The binder covered a surface of its target, a thermonuclease family protein from Alphaproteobacteria, where strands presented a hydrophobic patch of isoleucine and valine side chains. Around this patch lay a proline-rich stretch near the N-terminus, a polar loop, and a charged edge bearing an arginine and a glutamate.

Target sequence: MIHALPPDPPPVIGRATVVDGDTLEIHGQRIRLWGIDAPESRQTCTRGGQTYRCGQAAALYLADQIGQKQVICTPQGRPDRYRRIVARCVVVLTSSNGRAGPELAALLVGNGHALDYPRYSLGAYASYERHAQERRLGVWAGEFQRPWEWRITRG

The starting design was a helical minibinder of 89 residues: GFVEEFFRRIDAAESVAQLQSPRELVEAEAARIERSGANERLAALLGALAGLTLIELEEMRATGQSSPEDVERQKERFTRSVLYLVENF

Backbone model:
């Protein structure tokens, strides 16, 4: 048994500030979105032979999807080695008859602003990623270096 | 109560399509809370939490890669989270 650990922390709820394409901050708590990897803040991609800041695009897309709404995040196990809570998050919709907003990670992947990271997700966002690829959305409209590879070469 | 009935409907569902039954329960409970006038924020938060839980359970069924222990952990997480919402909101 590899998880003789205390129960997961309670949900984190509030207005979110977007730190980068896969990281939020709610009430001072950093939240890493579970199961995905977004382009880094300074990462660039190309589209039609032109360079653009795809990391910034991912962060702006995420911020736009949240708008002024509340976010609820459920922790997915232990904090990562950077003392962030790794969580799945949805936008809280008012007057929606108890309906959730879309999961933020799925929105990012499905629109080409992040990649499924199957080592952790076990493929949870694979269909969203395939949709983005087929529709040539976000980073899939051009060429890009995968974020984990970009982090290695940056250094 | 609500949590017990939610999981009864989840356990009774034999397919992803039958997960609509617990989704309908969530909608009814959110409407009940809103009609009472007591707490629209609590109703919205309950809906968001339940929706995320259903997404996770739907994935477990679709992939077939979850254990009974994984399902029980999700149920415990949801139960604790509902109690947290009621106590704090």
């Amino acid at each position: 048994m590899i998880h003789a650990l205390p129960p997961d922390p309670p949900p984190v709820i509030g207005r979110a500030t977007v730190v980068d394409g896969d990281t939020l901050e709610i009430h001072g708590q950093r939240i890493r979105l579970w199961g995905i990897d977004a382009p880094e803040s300074r990462q660039t991609c190309t589209r039609g032979g032109q360079t653009y800041r795809c990391g910034q695009a991912a962060a702006l897309y995420l911020a736009d999807q949240i708008g002024q709404k509340q976010v609820i995040c459920t922790p997915q196990g232990r904090p990562d080695r950077y003392r962030r809570i790794v969580a799945r998050c949805v936008v809280v919709l008012t007057s929606s008859n108890g309906r959730a907003g879309p999961e933020l990670a799925a929105l990012l992947v499905g629109n080409g602003h992040a990649l499924d990271y199957p080592r952790y997700s076990l493929g949870a966002y694979a269909s969203y990623e395939r949709h983005a690829q087929e529709r040539r959305l976000g980073v899939w409209a051009g060429e890009f270096q995968r974020p984990w590879e970009w982090r290695i070469t940056r250094g | 109560g609500f949590v017990e009935e939610f999981f009864r409907r989840i356990d009774a569902a034999e397919s992803v399509a039958q997960l609509q039954s617990p989704r309908e329960l969530v909608e009814a409970e959110a409407a009940r809370i809103e009609r009472s006038g007591a707490n629209e924020r609590l109703a919205a938060l309950l809906g968001a939490l339940a929706g995320l839980t259903l997404i996770e359970l739907e994935e477990m069924r679709a992939t077939g890669q979850s254990s009974p222990e994984d399902v029980e952990r999700q149920k415990e997480r949801f139960t604790r989270s509902v109690l947290y919402l009621v106590e704090n909101f």

Helix 3 of the binder lay across target Ile13, Ile72, Val90 and Val92 and reached Arg88 and Glu103 at the charged edge. Helix 4 followed the target from Pro7 to Pro11, while helix 2 met the polar loop at Arg99.

All structures and binding outcomes described here were computed, and none was measured. Each trial altered the working design, meaning the best design up to that point, and was judged against it.

## Trial 1: E27H + L52Y

Binder Glu27 formed a salt bridge with target Arg99, and binder Leu52 rested against target Thr74, Arg88 and Val90. With both replaced, the modelled interface deteriorated, and the pair was set aside.

His27 hydrogen-bonded to the backbone of target Asn97. Tyr52 bonded to target Arg88 and touched Val90 and Glu103, while binder Glu59 lost its salt bridge to Arg88. The larger, more polar ring may have disturbed the charged edge, although the lost bridge to Arg99 could also have mattered.

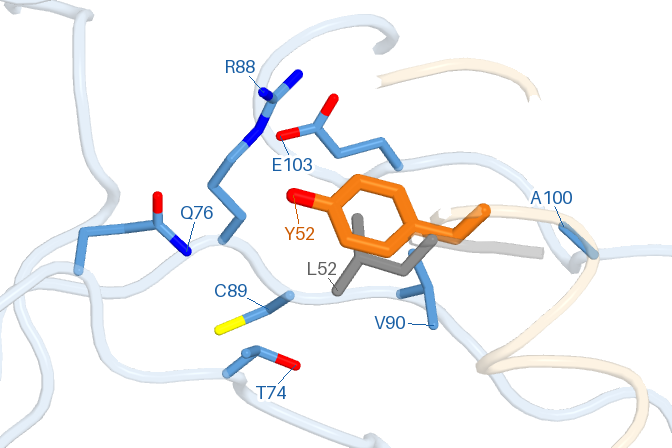
L52Y is shown with the old side chain in gray, the new one in orange, and target residues, including Arg88, Val90 and Glu103, in blue. Each close-up shows one of several predicted models, with close polar atoms joined by dashes; the text follows the consensus of the predictions, so the two can differ.

## Trial 2: E59H + F89Q

Binder Glu59 paired with target Arg88 but also sat near the like charge of Glu103, and binder Phe89 touched target Ile13. Computed binding stayed about level, so neither mutation was kept.

His59 reached target Leu122, Ala124 and the backbone of Ser121, whereas Gln89 found no lasting partner. Gains and losses may have cancelled.

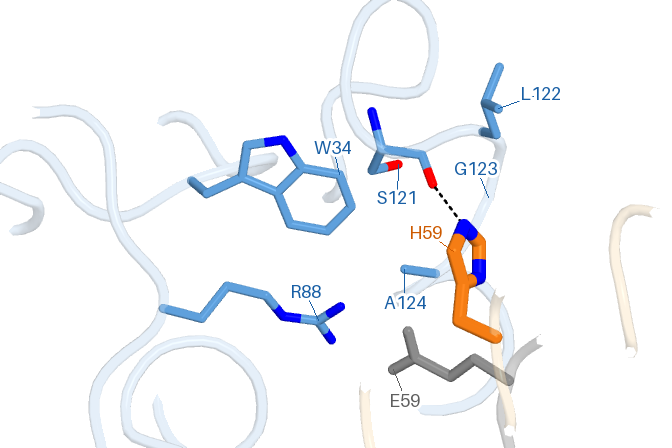
E59H is shown with target Arg88, Ser121, Leu122 and Ala124.

## Trial 3: A62R

Ala62, on binder helix 3, had no stable contact with the target. Arginine was computed to be roughly neutral and was not adopted. It made no stable contact either, which probably explained its lack of effect.

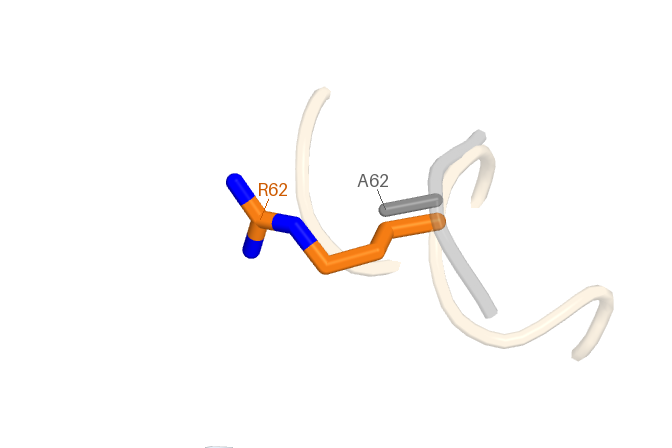
A62R is shown with no target residue near enough to draw.

## Trial 4: L45N

Binder Leu45 lay against target Ile13 and Val92. The asparagine variant was expected to be a much weaker binder and was discarded.

It could not be placed reliably on the target, so its contacts were unknown. A likely cause was the cost of removing water from an amide among hydrocarbon side chains that offered no hydrogen bonds in return.

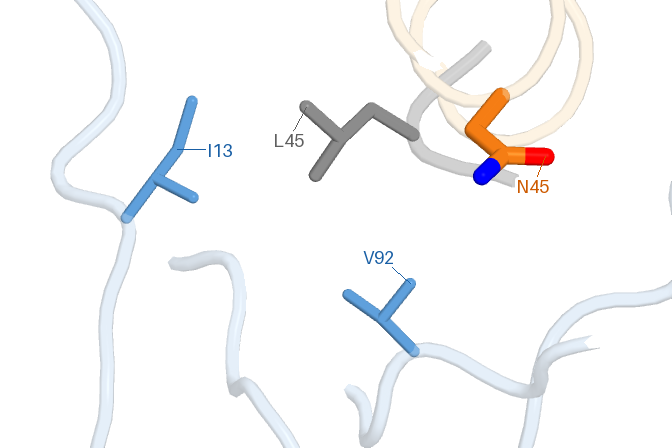
L45N is overlaid on the earlier design's pose, beside target Ile13 and Val92.

## Trial 5: A48L

Binder Ala48 only grazed target Ile72, Val90, Val92 and Ala100. On its enlargement to leucine, computed binding went down sharply, and alanine stayed.

No dependable binding arrangement emerged. The light contacts of alanine probably reflected a tight space, where a larger side chain would push the helix away.

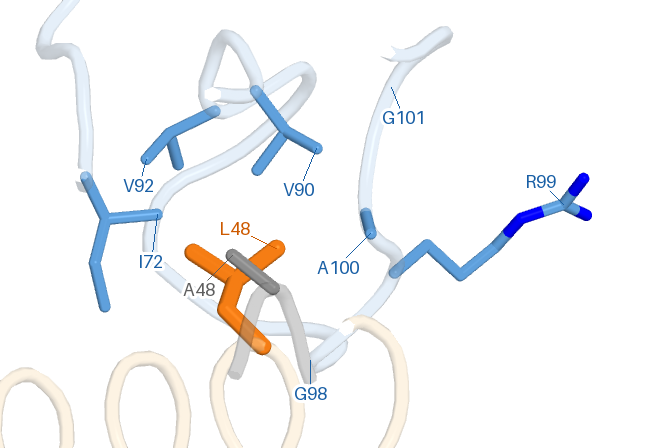
A48L is shown among target Ile72, Val90, Val92 and Ala100.

## Trial 6: Y84D

Tyr84, on binder helix 4, leaned on target Pro10 and Pro11. Aspartate was computed to be highly unfavorable and was rejected.

The variant's position on the target was uncertain. Aromatic rings stack well against prolines, and a short, charged side chain presumably could not supply that broad nonpolar surface.

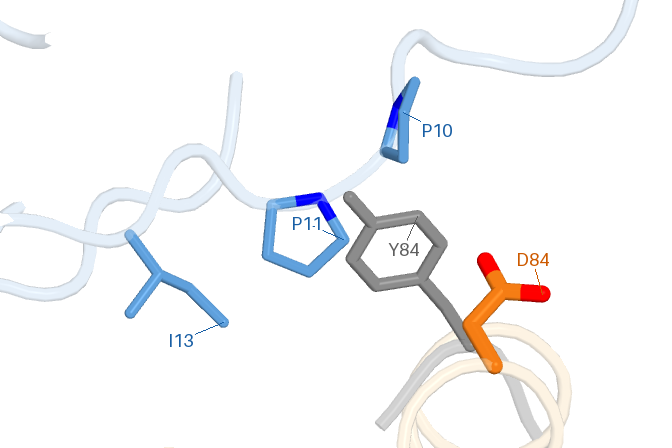
Y84D is shown with target Pro10, Pro11 and Ile13.

## Trial 7: E56Q

Binder Glu56 hydrogen-bonded to target Gln76 and lay alongside Arg88. The modelled interface was essentially unchanged by the mutation, and glutamate remained. Gln56 made the same contacts, suggesting that shape and hydrogen bonding mattered more here than charge.

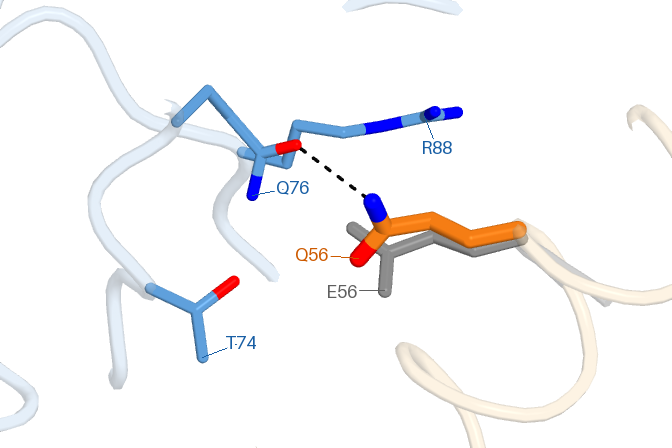
E56Q is shown with target Thr74, Gln76 and Arg88.

## Trial 8: E59S + A62R

Binder Glu59 was close to both Arg88 and Glu103 of the target, while binder Ala62 had no regular partner. The modelled interface improved, and this variant became the working design.

Ser59 hydrogen-bonded to target Arg88, and Arg62 remained unengaged. Binder Leu52, Ile55 and Glu56 gained contacts with target Ile72, Glu103 and Thr74, respectively. Because A62R alone had been neutral, E59S was the likelier source of the gain. Serine probably relieved repulsion from Glu103 while preserving a link to Arg88.

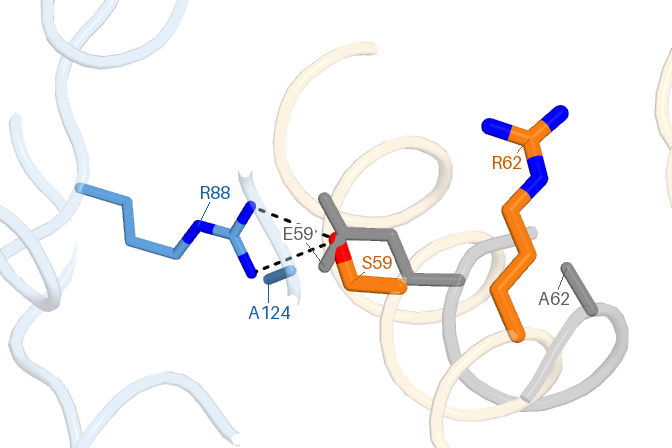
E59S + A62R is shown with target Arg88 and Ala124.

## Trial 9: I55V + Y84R

Binder Ile55 touched target Glu103, and binder Tyr84 covered target Pro10 and Pro11. Together the mutations were expected to reduce affinity, and they were dropped.

Val55 still reached Glu103, but Arg84 held only Pro10, and binder Phe89 parted from target Ile13. As with Y84D, loss of the ring was a plausible cause, though a cost from I55V could not be excluded.

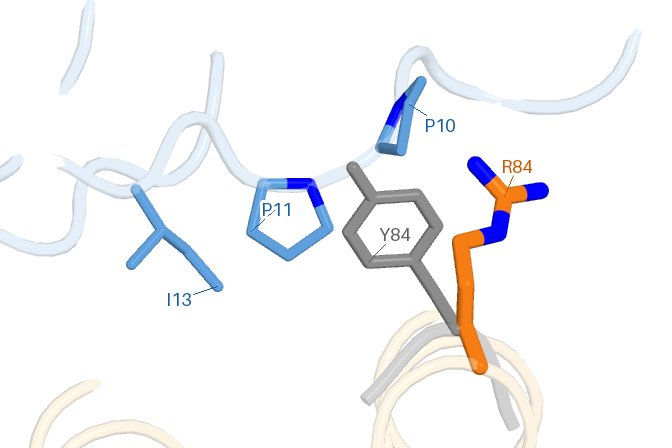
Y84R is shown beside target Pro10, Pro11 and Ile13.

## Trial 10: E27S

In the working design, Glu27 contacted target Asn97 and formed a salt bridge with Arg99. Serine left computed binding about where it had been and was not retained.

Ser27 bonded to the backbone of Asn97, and binder Glu40 and Arg62 gained hydrogen bonds to target Ser95 and the Ala124 backbone, respectively. The salt bridge thus appeared replaceable.

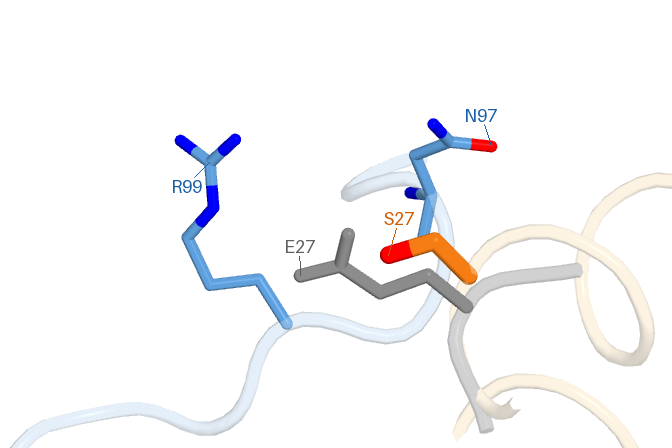
E27S is shown with target Asn97 and Arg99.

## Trial 11: R62K + S81Q

Binder Arg62 had no persistent contact, and binder Ser81 sat against target Pro11. The pair had little effect on predicted affinity, so the working design stood.

Lys62 stayed free and Gln81 still met Pro11. Binder Arg77 gained a hydrogen bond to target Thr74 as binder Arg73 lost a salt bridge to target Asp8, perhaps an even exchange.

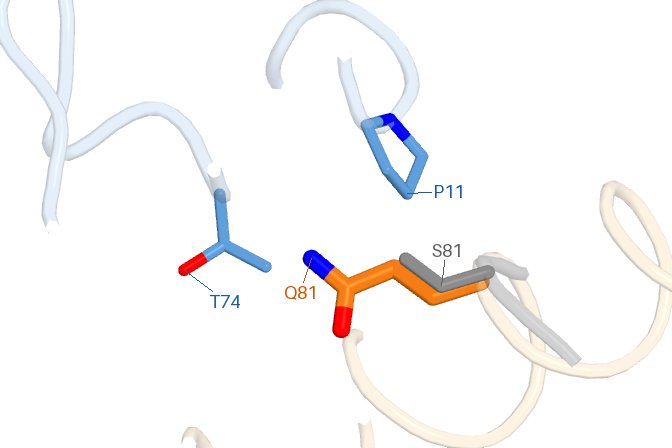
S81Q is shown with target Pro11 and Thr74.

## Trial 12: F78L

Phe78, on binder helix 4, made no sustained contact with the target. With leucine in its place, computed binding went up greatly, and F78L joined E59S + A62R in the working design.

Leu78 did not engage the target either. Elsewhere, binder Glu34 reached target Ser95 and the Asn97 backbone, and binder Arg62 bonded to the backbone of target Ala124, while contacts with target Gln70 and Ile72 were lost. These changes did not clearly explain so large a gain. The smaller side chain may have let the binder's helices settle differently.

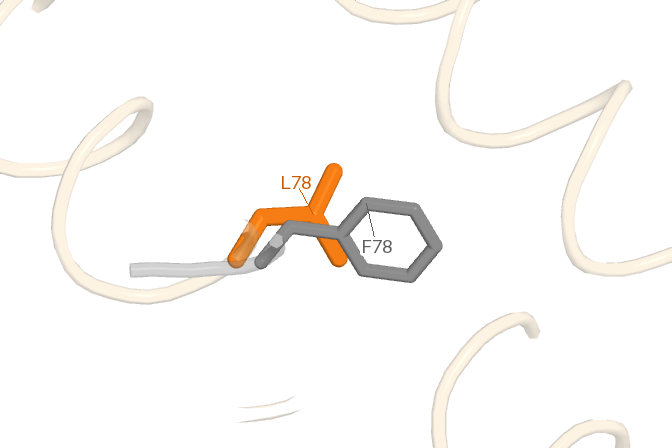
F78L is shown without target residues, none being close enough to include.

## Trial 13: G47L + S59V

Binder Gly47 skimmed target Gly98, Arg99 and Ala100, and binder Ser59 hydrogen-bonded to target Arg88. The modelled interface deteriorated severely, and both mutations were abandoned.

The complex could not be modelled with confidence. Leucine may have crowded the loop, and valine lacked the hydroxyl that had bonded to Arg88, but their effects could not be separated.

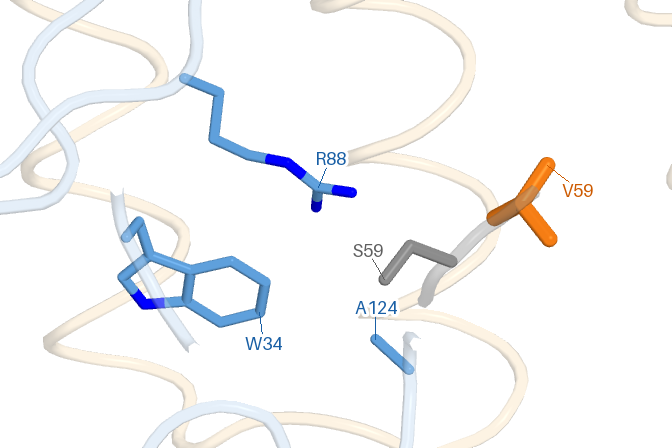
S59V is superimposed on the earlier design's pose, with target Trp34, Arg88 and Ala124.

## Trial 14: S59H

This time binder Ser59, the partner of target Arg88, was changed alone. The variant was expected to be a weaker binder, so serine was kept.

His59 touched target Trp34, Leu122 and Ala124 and bonded to the Ser121 backbone. However, the bond to Arg88 disappeared, and binder Arg62, Thr63 and Gln65 lost contacts with target Ala124 or Leu122. The ring seemed to win its contacts at its neighbors' expense.

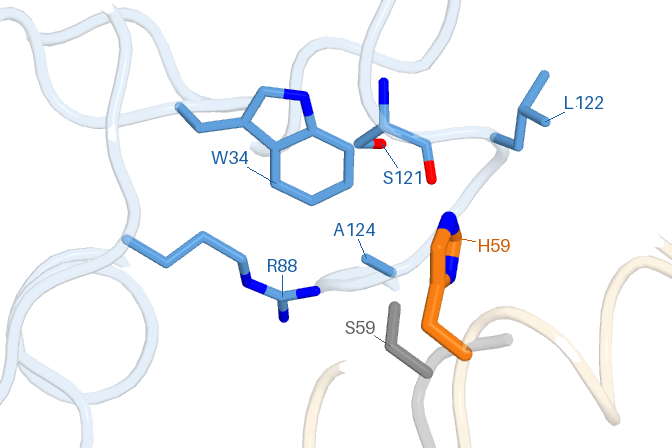
S59H is shown among target Trp34, Arg88, Ser121, Leu122 and Ala124.

## Trial 15: L45A + S81T

Binder Leu45 rested on target Ile13 and Val92, and binder Ser81 on target Pro11. The combination was computed to be about neutral and was not carried forward.

Ala45 only brushed the hydrophobic patch, while Thr81 kept the proline contact. Unless threonine masked a loss, the comparison with L45N suggested that position 45 tolerated reduced bulk better than added polarity.

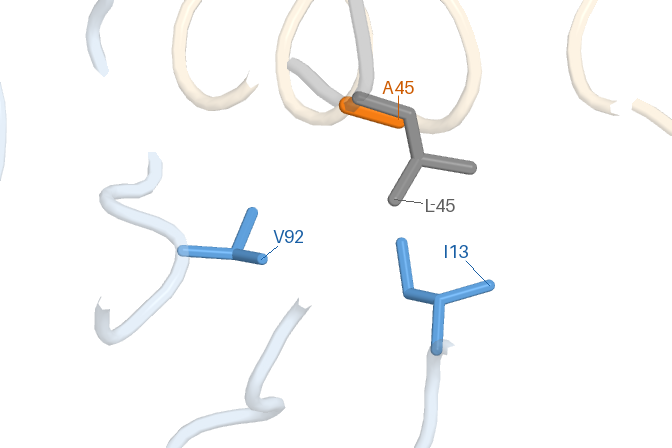
L45A is shown with target Ile13 and Val92.

## Trial 16: L52K + E56Y

Binder Leu52 nestled among target Thr74, Arg88 and Val90, and binder Glu56 hydrogen-bonded to target Thr74 and Gln76. These mutations were expected to reduce affinity greatly and were rejected.

No trustworthy placement was found. Lysine would have brought positive charge next to Arg88 and the nonpolar Val90, and tyrosine may have been too bulky for the neighboring polar site. Either could have been responsible.

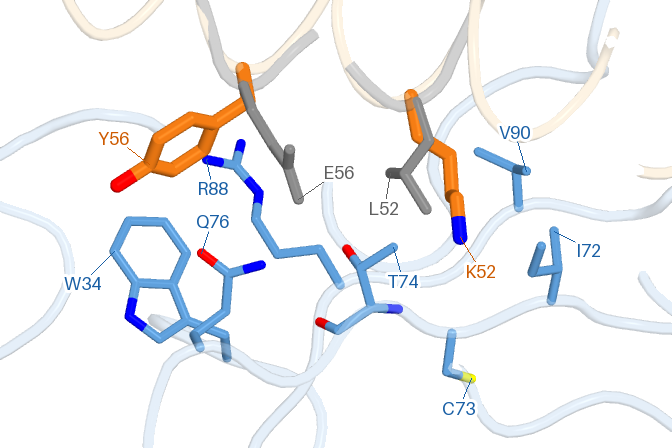
L52K + E56Y is overlaid on the earlier design's pose, near target Thr74, Gln76, Arg88 and Val90.

## Trial 17: A48Y + T63V

Binder Ala48 now sat against target Val92, and binder Thr63 against target Leu122 and Ala124. Computed binding went down steeply, leaving the working design as it was.

Val63 preserved the contacts of threonine. Tyr48 spread over target Val92, Leu93, Arg99 and Ala100 and bonded to the Leu93 backbone, but binder Leu45 lost target Val92, and binder Glu34 lost target Ser95 and Asn97. Given the A48L result, crowding at position 48 was the more probable cause, although T63V was not tested alone.

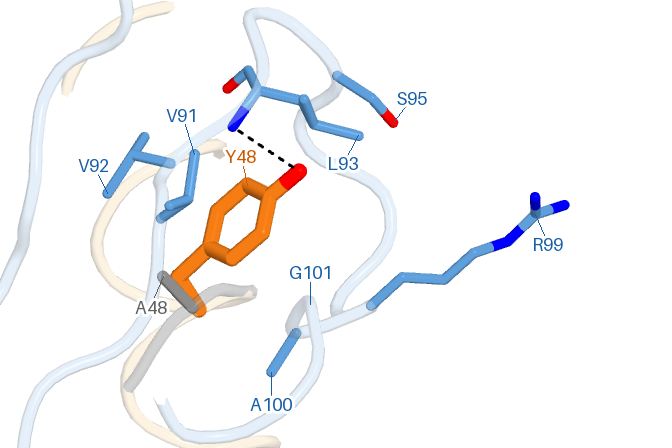
A48Y is shown with target Val92, Leu93, Arg99 and Ala100.

## Trial 18: G47N

Binder Gly47 lay just within reach of target Gly98, Arg99 and Ala100. Asparagine made little difference to the modelled interface and was not adopted.

Asn47 hydrogen-bonded to the backbone of target Gly98, while binder Glu34 released target Ser95 and Asn97. One hold on the loop had apparently replaced another.

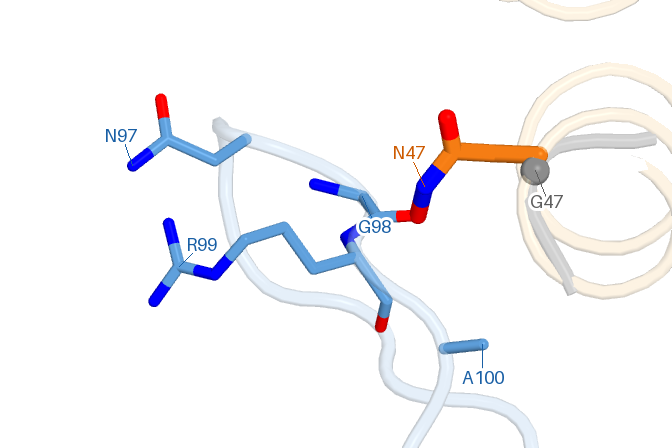
G47N is shown beside target Asn97, Gly98, Arg99 and Ala100.

## The resulting design

The best design overall came from trial 12 and carried E59S + A62R + F78L. It was expected to be a much stronger binder than the starting design, and its interface was predicted with confidence.

Final sequence: GFVEEFFRRIDAAESVAQLQSPRELVEAEAARIERSGANERLAALLGALAGLTLIELESMRRTGQSSPEDVERQKERLTRSVLYLVENF

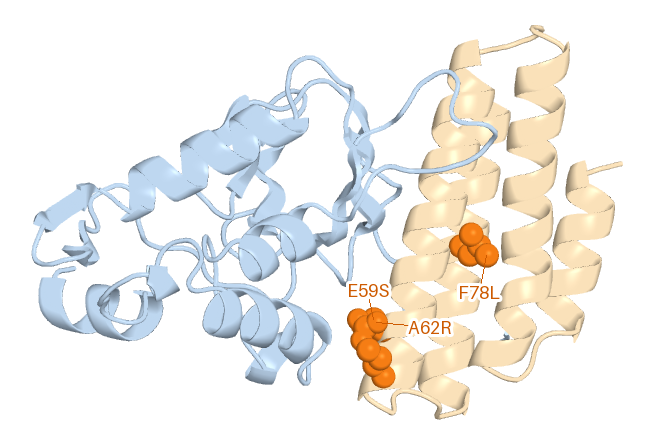
The final complex is shown with the target in pale blue, the binder in pale orange, and the side chains of E59S + A62R + F78L as orange spheres.

## What the target wanted from a binder

The predictions favored a nonpolar face on binder helix 3, with Leu45, Ala48 and Leu52 over target Ile13, Val90 and Val92. Position 48 appeared to need a small side chain, and position 45 accepted alanine but not asparagine. On helix 4, they favored aromatic Tyr84 against target Pro10 and Pro11, along with leucine at position 78, which presumably acted indirectly.

At the charged edge, the preferred residue at binder position 59 was serine, small, neutral and able to bond to target Arg88 without repelling Glu103. Glutamate or glutamine at binder position 56 served target Gln76. Binder Glu34 held the polar loop in the final model, while positions 27, 62 and 81 appeared tolerant of substitution.

The predictions argued against bulk at binder position 48, polarity at 45, histidine in place of Ser59, and charged replacements for Tyr84. Lysine or tyrosine at 52, tyrosine at 56, leucine at 47 and valine at 59 also warranted caution, although each was tested only alongside another mutation.